The site on fucose mutarotase poses a problem of mixed chemistry. Its helices present prolines, leucines and an isoleucine, with carboxylates and glutamine amides among them and loops alongside. A binder has to cover the hydrocarbon without taking water away from polar groups for which it offers no partner. All the structures and outcomes here are computational predictions, and none has been measured.

Target sequence: MVVLKGIPHILSPELLYALAKMGHGDELVLADSNFPTSSICAHGPKEIRADGLGIPQLLEAILKLLPLDTYVSCPAAVMDLVESDKLKGLPVPVWDIYSQLLHLNNAQSNLDKVERFAFYERAKKAFAVVATGETALYGNLILKKGVISAENLK

Starting design, a 67-residue minibinder: GIEDRIRRYLRSFRRAAAQLEAQLRAAEERGGSEEERRDIRYALRILKALARRRLRNYIRRYRRRRQ

Computed backbone of the complex, before any changes:
Amino acid sequence: MVVLKGIPHILSPELLYALAKMGHGDELVLADSNFPTSSICAHGPKEIRADGLGIPQLLEAILKLLPLDTYVSCPAAVMDLVESDKLKGLPVPVWDIYSQLLHLNNAQSNLDKVERFAFYERAKKAFAVVATGETALYGNLILKKGVISAENLK
Amino acid sequence: GIEDRIRRYLRSFRRAAAQLEAQLRAAEERGGSEEERRDIRYALRILKALARRRLRNYIRRYRRRRQ
């Protein structure tokens, strides 16, 4: 574990490096434990391990450092339920936690819901996929990096 | 100032917790699945942990300003 002033300790050096290297519009996937991370990353994204860590805790830490895109209405996206789970009315309460964290960090808090196959195709184009220990069903999250305005840099 | 931001965030956490608690009660009353109830309880645990972390950070910053 690397201890640096102002940096959340949950963020590994590899994840910090990726966050810094991402450009405007690049995407980061936070993958739940059921996500096919290795298969997706074989198509290009960097695979980052965060085994045993939850997505809400990682998201809180990431949002302290990563600006989100303001040129799109939903810089955060989740994988939408498949039809059978929609018919059952399966709740995904962890999505409310994602929205709360986005709101608390002055980001657009609406979550884009992306159909499962389209989610996989989008993930194949991501800068990185973070494989987590998140156990919530439908816990996967995509974040689109934005810019820090010149006013806030100075 | 910072006290106002923290007060607003704490109110937001309380509202979110009340919503999840209402969802859990509704799921219990209609006989919802164990997976449904488990995921709501998990979300409540996470929300409470986030609120505690915010409070600890506020106390730490407040103490520094008072030295």

Two binder helices meet the site. On helix 1, Tyr9, Ser12 and Phe13 gather around target Gln100 and Leu104, and Leu20 rests on target Pro93. Helix 2 runs from target Pro91 and Pro93, past Ile97 and Pro56, to a salt bridge between binder Arg53 and target Glu60. Each variant is built on the working design, the best so far, and compared with it.

## Three positions along helix 2

E36D/A43M/L50F ranks worse than the start. Binder Glu36 originally lies against target Pro91, Ala43 against Pro93 and Ile97, and Leu50 against Glu60 and Leu101. The mutations shorten the first side chain and enlarge the other two, but the variant has no reliable pose, and no single change can be blamed.

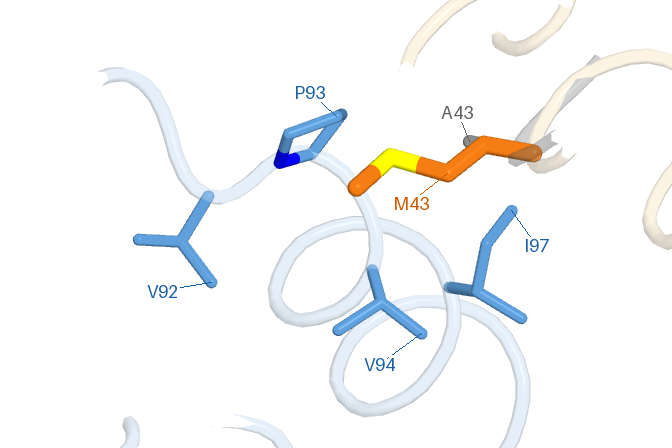
A43M laid onto the earlier pose, with the old side chain gray, the new one orange, and target Val92, Pro93, Val94 and Ile97 blue. Throughout, dashed lines are the polar contacts of just the one model drawn; the description keeps to bonds found in a majority of the models.

## Ala16, Glu36 and Leu47

With A16I/E36N/L47Y, computed binding goes down. Binder Ala16 only grazes target Gln100, while Leu47 sits on target Ile97. Both gain bulk as Glu36 loses its charge beside target Pro91. Crowding is plausible, though the variant cannot be placed well enough to show it.

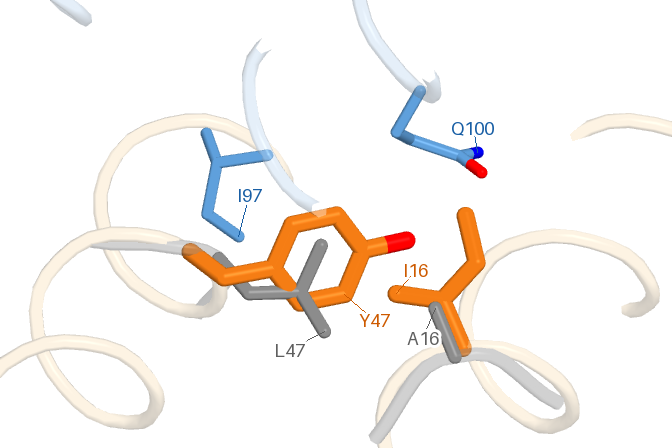
L47Y and A16I laid onto the earlier pose beside target Ile97 and Gln100.

## Leu50 and Arg54

The calculation disfavors L50I/R54Q. Isoleucine moves the branch point toward the backbone where binder Leu50 meets target Glu60 and Leu101, and glutamine replaces an arginine that brushes target Leu104 and Asn105. Without a trustworthy pose or separate mutations, the effects of shape and charge remain entangled.

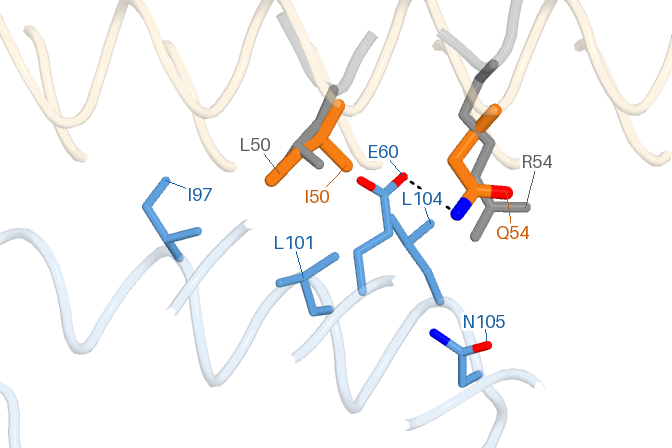
L50I and R54Q with target Glu60, Ile97, Leu101, Leu104 and Asn105.

## Tryptophan at position 42

Y42W ranks worse. Binder Tyr42 hydrogen-bonds to target Glu134 and leans on both that residue and Ala136. Tryptophan has no hydroxyl, and its larger ring may be hard to accommodate beside this loop, although its own contacts cannot be assigned with confidence.

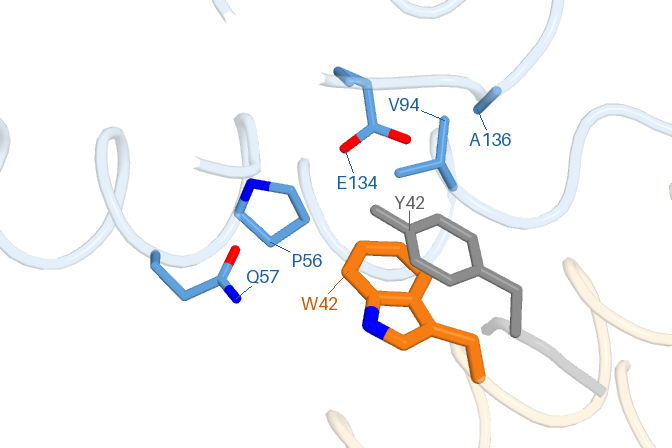
Y42W among target Pro56, Gln57, Val94, Glu134 and Ala136.

## Ala16, Leu47 and Asn57

Computed binding goes up sharply with A16T/L47N/N57R, which becomes the working design. Binder Thr16 makes a hydrogen bond to target Gln100 that an alanine side chain cannot, and Asn47 keeps leucine's contact with target Ile97. Binder Asn57 scarcely reached target Lys64, and arginine now puts a like charge near it, hardly an obvious benefit. The new hydrogen bond is an attractive explanation, but the mutations arrive together and none can take the credit alone.

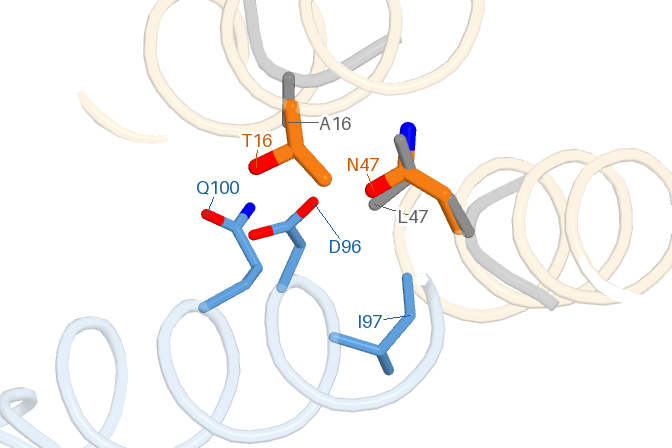
L47N and A16T beside target Asp96, Ile97 and Gln100.

## Valine at position 20

L20V is strongly disfavored by the calculation. Binder Leu20 covers the ring of target Pro93, and with valine no dependable pose emerges. Valine is a carbon shorter and less comfortable in a helix, so it probably fails to reach the proline, unsettles helix 1, or both.

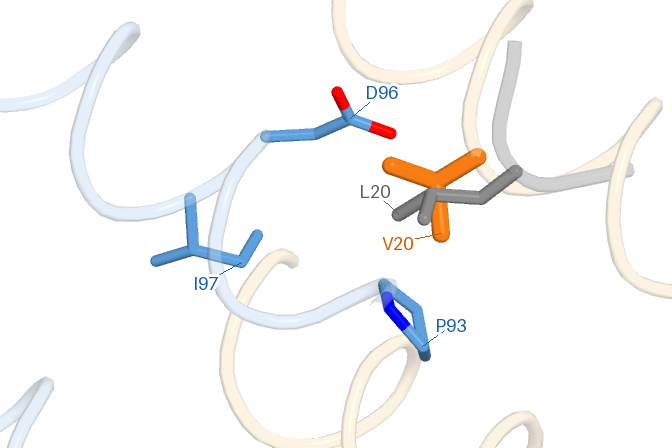
L20V laid onto the earlier pose near target Pro93, Asp96 and Ile97.

## Ser12, Phe13 and Ile40

S12A/F13L/I40M ranks far worse. Binder Ala12 lacks serine's hydrogen bond to target Gln100, and Leu13 retains phenylalanine's contact with Gln100 but loses target Leu104. Binder Met40 keeps target Pro93 and adds Pro91. New hydrogen bonds also appear, from binder Asn47 to target Gln100 and from binder Asp39 to the target Leu137 backbone. The losses on helix 1 may outweigh these gains, though methionine could carry its own cost.

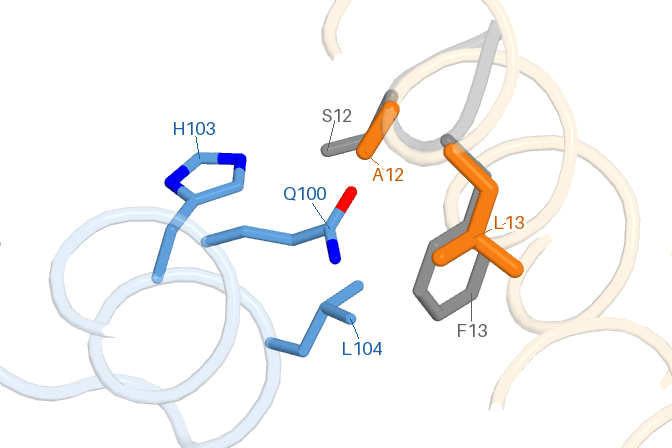
F13L and S12A facing target Gln100, His103 and Leu104.

## Glutamine at position 42

Y42Q is favored by the calculation and is carried forward. The binder gives up tyrosine's hydrogen bond and packing with target Glu134, and glutamine finds no lasting partner. Elsewhere, binder Gln23 gains target Pro91, and binder Ala43 replaces Asn47 against target Ile97. The local contacts do not explain the gain; taken with the tryptophan result, it suggests that a slimmer side chain lets the helix seat better.

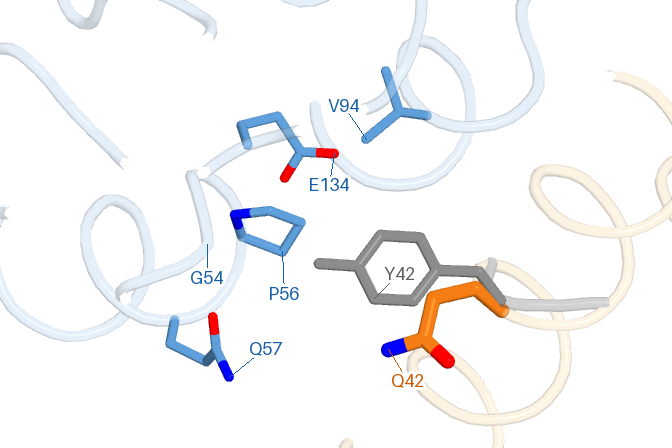
Y42Q with target Gly54, Pro56, Gln57, Val94 and Glu134.

## Histidine at position 53

R53H is expected to reduce affinity. Binder Arg53 forms a salt bridge with target Glu60, whereas the shorter, mostly neutral histidine holds no persistent contact. Binder Arg54 takes over the bridge, but contacts with target Pro91, Ala136 and Ile97 are lost, so the substitute pairing may come at the expense of fit elsewhere.

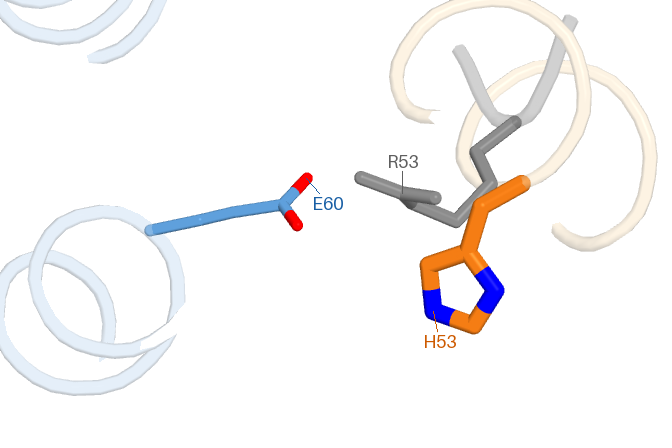
R53H opposite target Glu60.

## Isoleucines at 23 and 54

Computed binding falls steeply with Q23I/R54I. Binder Ile23 still touches target Pro91 but cannot make glutamine's hydrogen bond to target Asp96. Binder Ile54 hardly reaches target Leu104, on which the long arginine chain rested. Each mutation removes an interaction, and either could account for the drop.

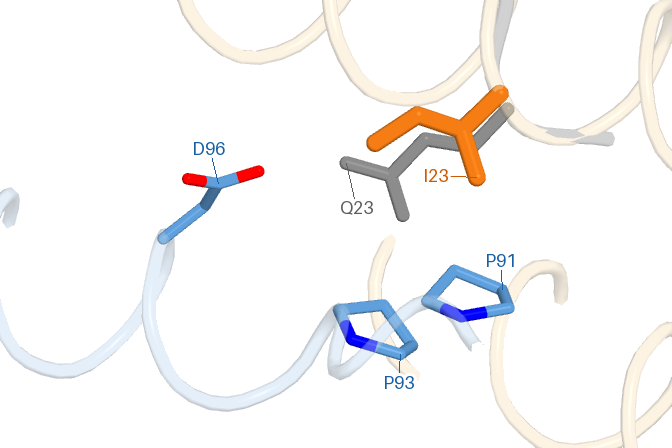
Q23I near target Pro91, Pro93 and Asp96.

## Valine at position 39

D39V ranks worse. Binder residue 39 exchanges its contact with target Ala136 for one with Pro93, while binder Ser12 and Thr16 lose their side-chain hydrogen bonds to target Gln100, leaving a backbone hydrogen bond and a packing contact. A nonpolar group here may draw the binder away from the loop and disturb helix 1.

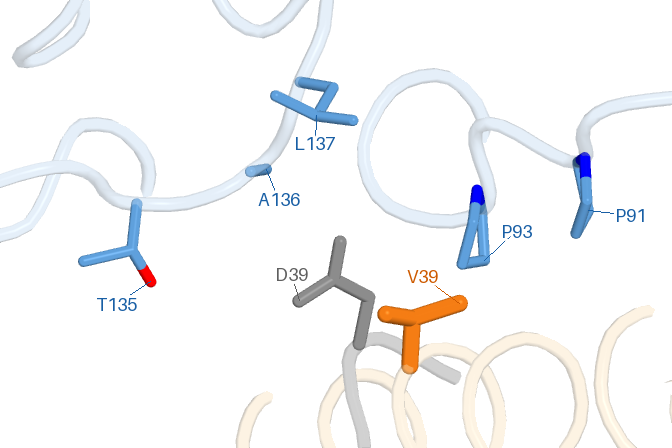
D39V with target Pro91, Pro93, Thr135, Ala136 and Leu137.

## Phenylalanine at position 30

The calculation disfavors R30F. Binder Arg30 only skims target Gly89 and Pro91, and phenylalanine makes no sustained contact. So small a difference does not explain the result, though an exposed aromatic ring is generally a poor exchange for a well-solvated charge.

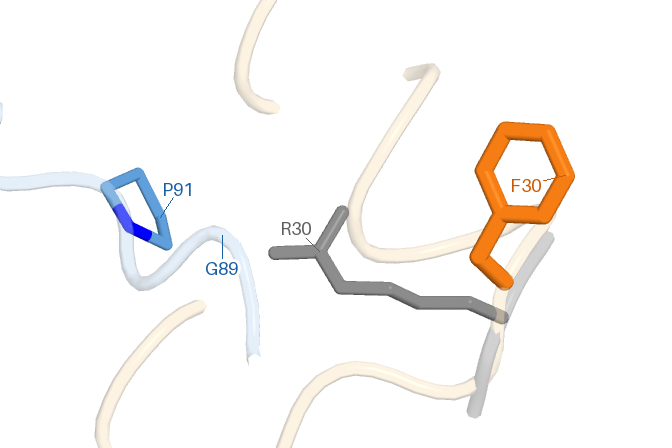
R30F near target Gly89 and Pro91.

## Serine at position 50

L50S is expected to reduce affinity greatly. Binder Leu50 fits against target Glu60 and Leu101, both nearly out of serine's reach, and distant contacts with target Pro91 and Ala136 also disappear. Because this mutation stands alone, it argues that the position needs hydrophobic volume.

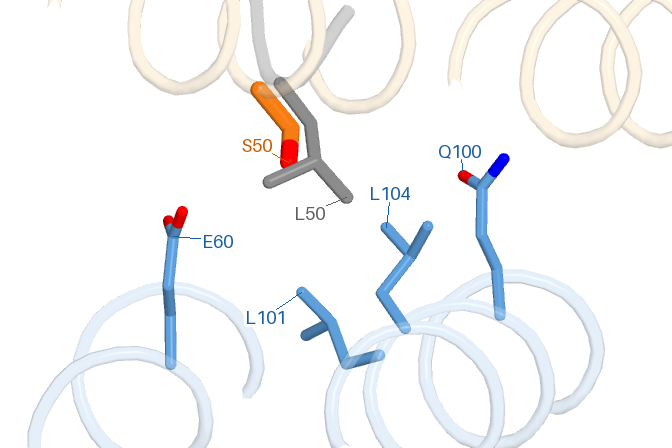
L50S with target Glu60, Gln100, Leu101 and Leu104.

## Tyrosines at 13 and 50

For F13Y/L50Y, computed binding goes down. Both tyrosines keep their predecessors' partners, and binder Tyr50 and Arg8 add hydrogen bonds to the target backbone at Pro56 and His103, respectively. Binder Ile46, however, loses target Ile97. The contacts give no clear explanation, but the larger ring at 50 may displace its neighbor one turn away.

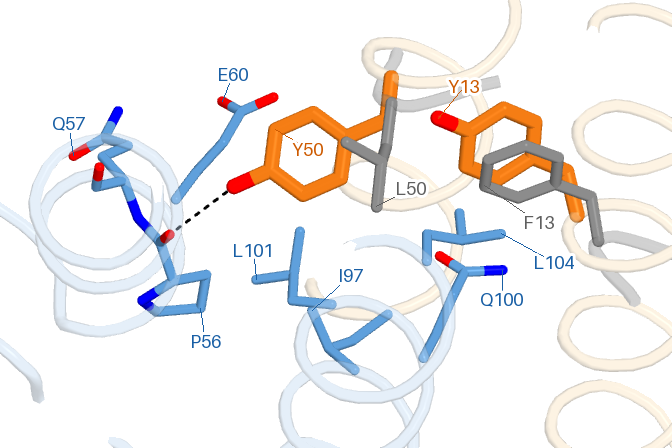
L50Y and F13Y with target Pro56, Glu60, Ile97, Gln100, Leu101 and Leu104.

## Aromatics at 35 and 40

E35F/I40W ranks far worse. In the working design, binder Glu35 lies along target Leu137 and Ile40 against target Pro93. Two large rings may overfill this end of the interface, but the variant's placement is too uncertain to tell.

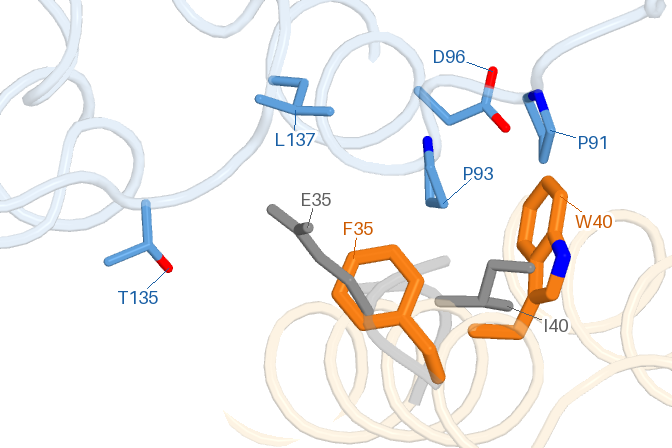
I40W and E35F with target Pro91, Pro93, Asp96, Thr135 and Leu137.

## Valine at position 46

I46V leaves computed binding about level, and the working design keeps isoleucine. Valine preserves the contacts with target Pro56 and Ile97, while gains around target Gln100, His103 and Leu104 accompany losses elsewhere. Either branched side chain seems adequate here.

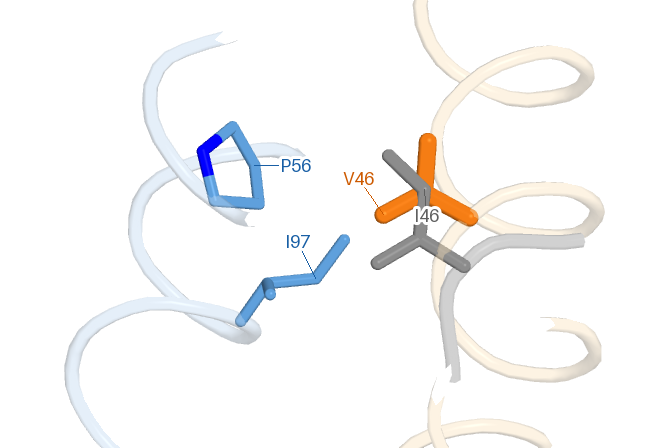
I46V against target Pro56 and Ile97.

## Lysine at position 62

Y62K ranks better and joins the working design. Neither residue has a stable contact with the target, and the only interface change is that binder Asp39 leaves target Ala136, so contacts do not account for the gain. Lysine may simply suit this end of helix 2.

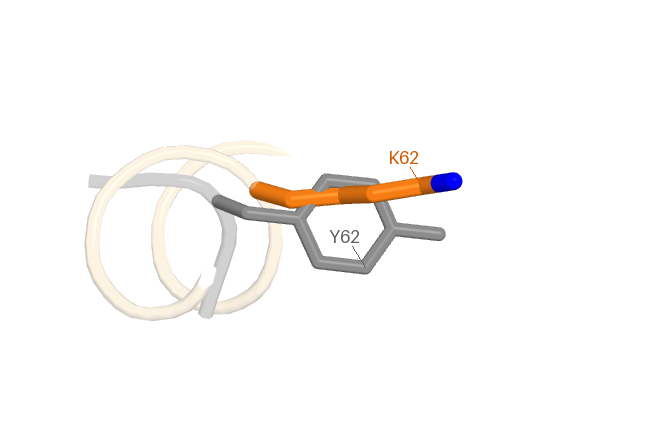
Y62K, with no target residue close enough to be drawn.

## Asp39 and Ala43

D39N/A43H is expected to enhance affinity, and both mutations are kept. Binder Asp39 had only glancing contacts, whereas Asn39 hydrogen-bonds to target Glu134 and Thr135, including the latter's backbone. Binder Ala43 lay on target Pro93 and Ile97; His43 spans Pro56, Val94 and Ile97 and hydrogen-bonds to Glu134. An amide should suit that carboxylate better than another acid does, and imidazole offers both a flat face and a donor, but their contributions are not separated.

The pose also shifts. Binder Thr16 now meets target Pro93 and hydrogen-bonds to Asp96, binder Tyr9 moves from target Leu104 to Gln100, and binder Ser12 and Phe13 lose their hold on that glutamine.

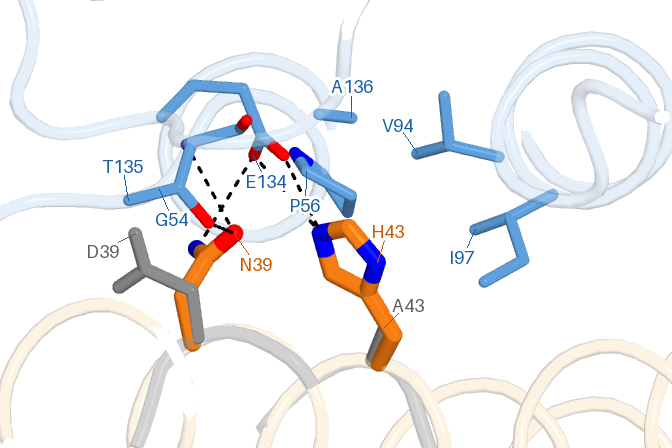
D39N and A43H, with the old binder laid onto the new pose, beside target Pro56, Val94, Ile97, Glu134 and Thr135.

## The resulting design

The best design carries A16T/D39N/Y42Q/A43H/L47N/N57R/Y62K. It ranks far better than the start, and its interface is predicted with confidence.

Final sequence: GIEDRIRRYLRSFRRTAAQLEAQLRAAEERGGSEEERRNIRQHLRINKALARRRLRRYIRRKRRRRQ

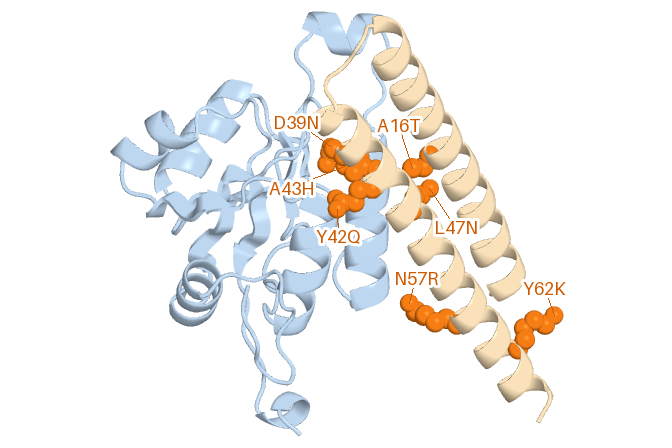
The whole final complex, with the target pale blue, the binder pale orange and the side chains that differ from the start as orange spheres.

## What the target wants

The predictions favor aliphatic side chains over the target's nonpolar patches: binder Leu20 on Pro93, isoleucine or valine at 46 on Pro56, and Leu50 on Leu101 and Leu104. Around these they favor partners for the target's acids, with binder Arg53 at Glu60, Thr16 at Asp96, and Asn39 and His43 at Glu134. Support for the last three, and for binder Asn47 on target Ile97 and Arg57 on target Leu104, comes only from combined mutations. Binder position 42 does better with glutamine than with either aromatic, and in the final pose it hydrogen-bonds to target Gln57, as binder Arg54 does to target Gln100.

The clearest things to avoid in the binder are shortening Leu20 or Leu50, followed by histidine at 53, valine at 39 and large rings at 30 or 42. Added hydrophobic bulk is repeatedly disfavored. The calculation prefers enough hydrocarbon to cover the prolines and leucines, with hydrogen-bonding groups where the surface turns polar.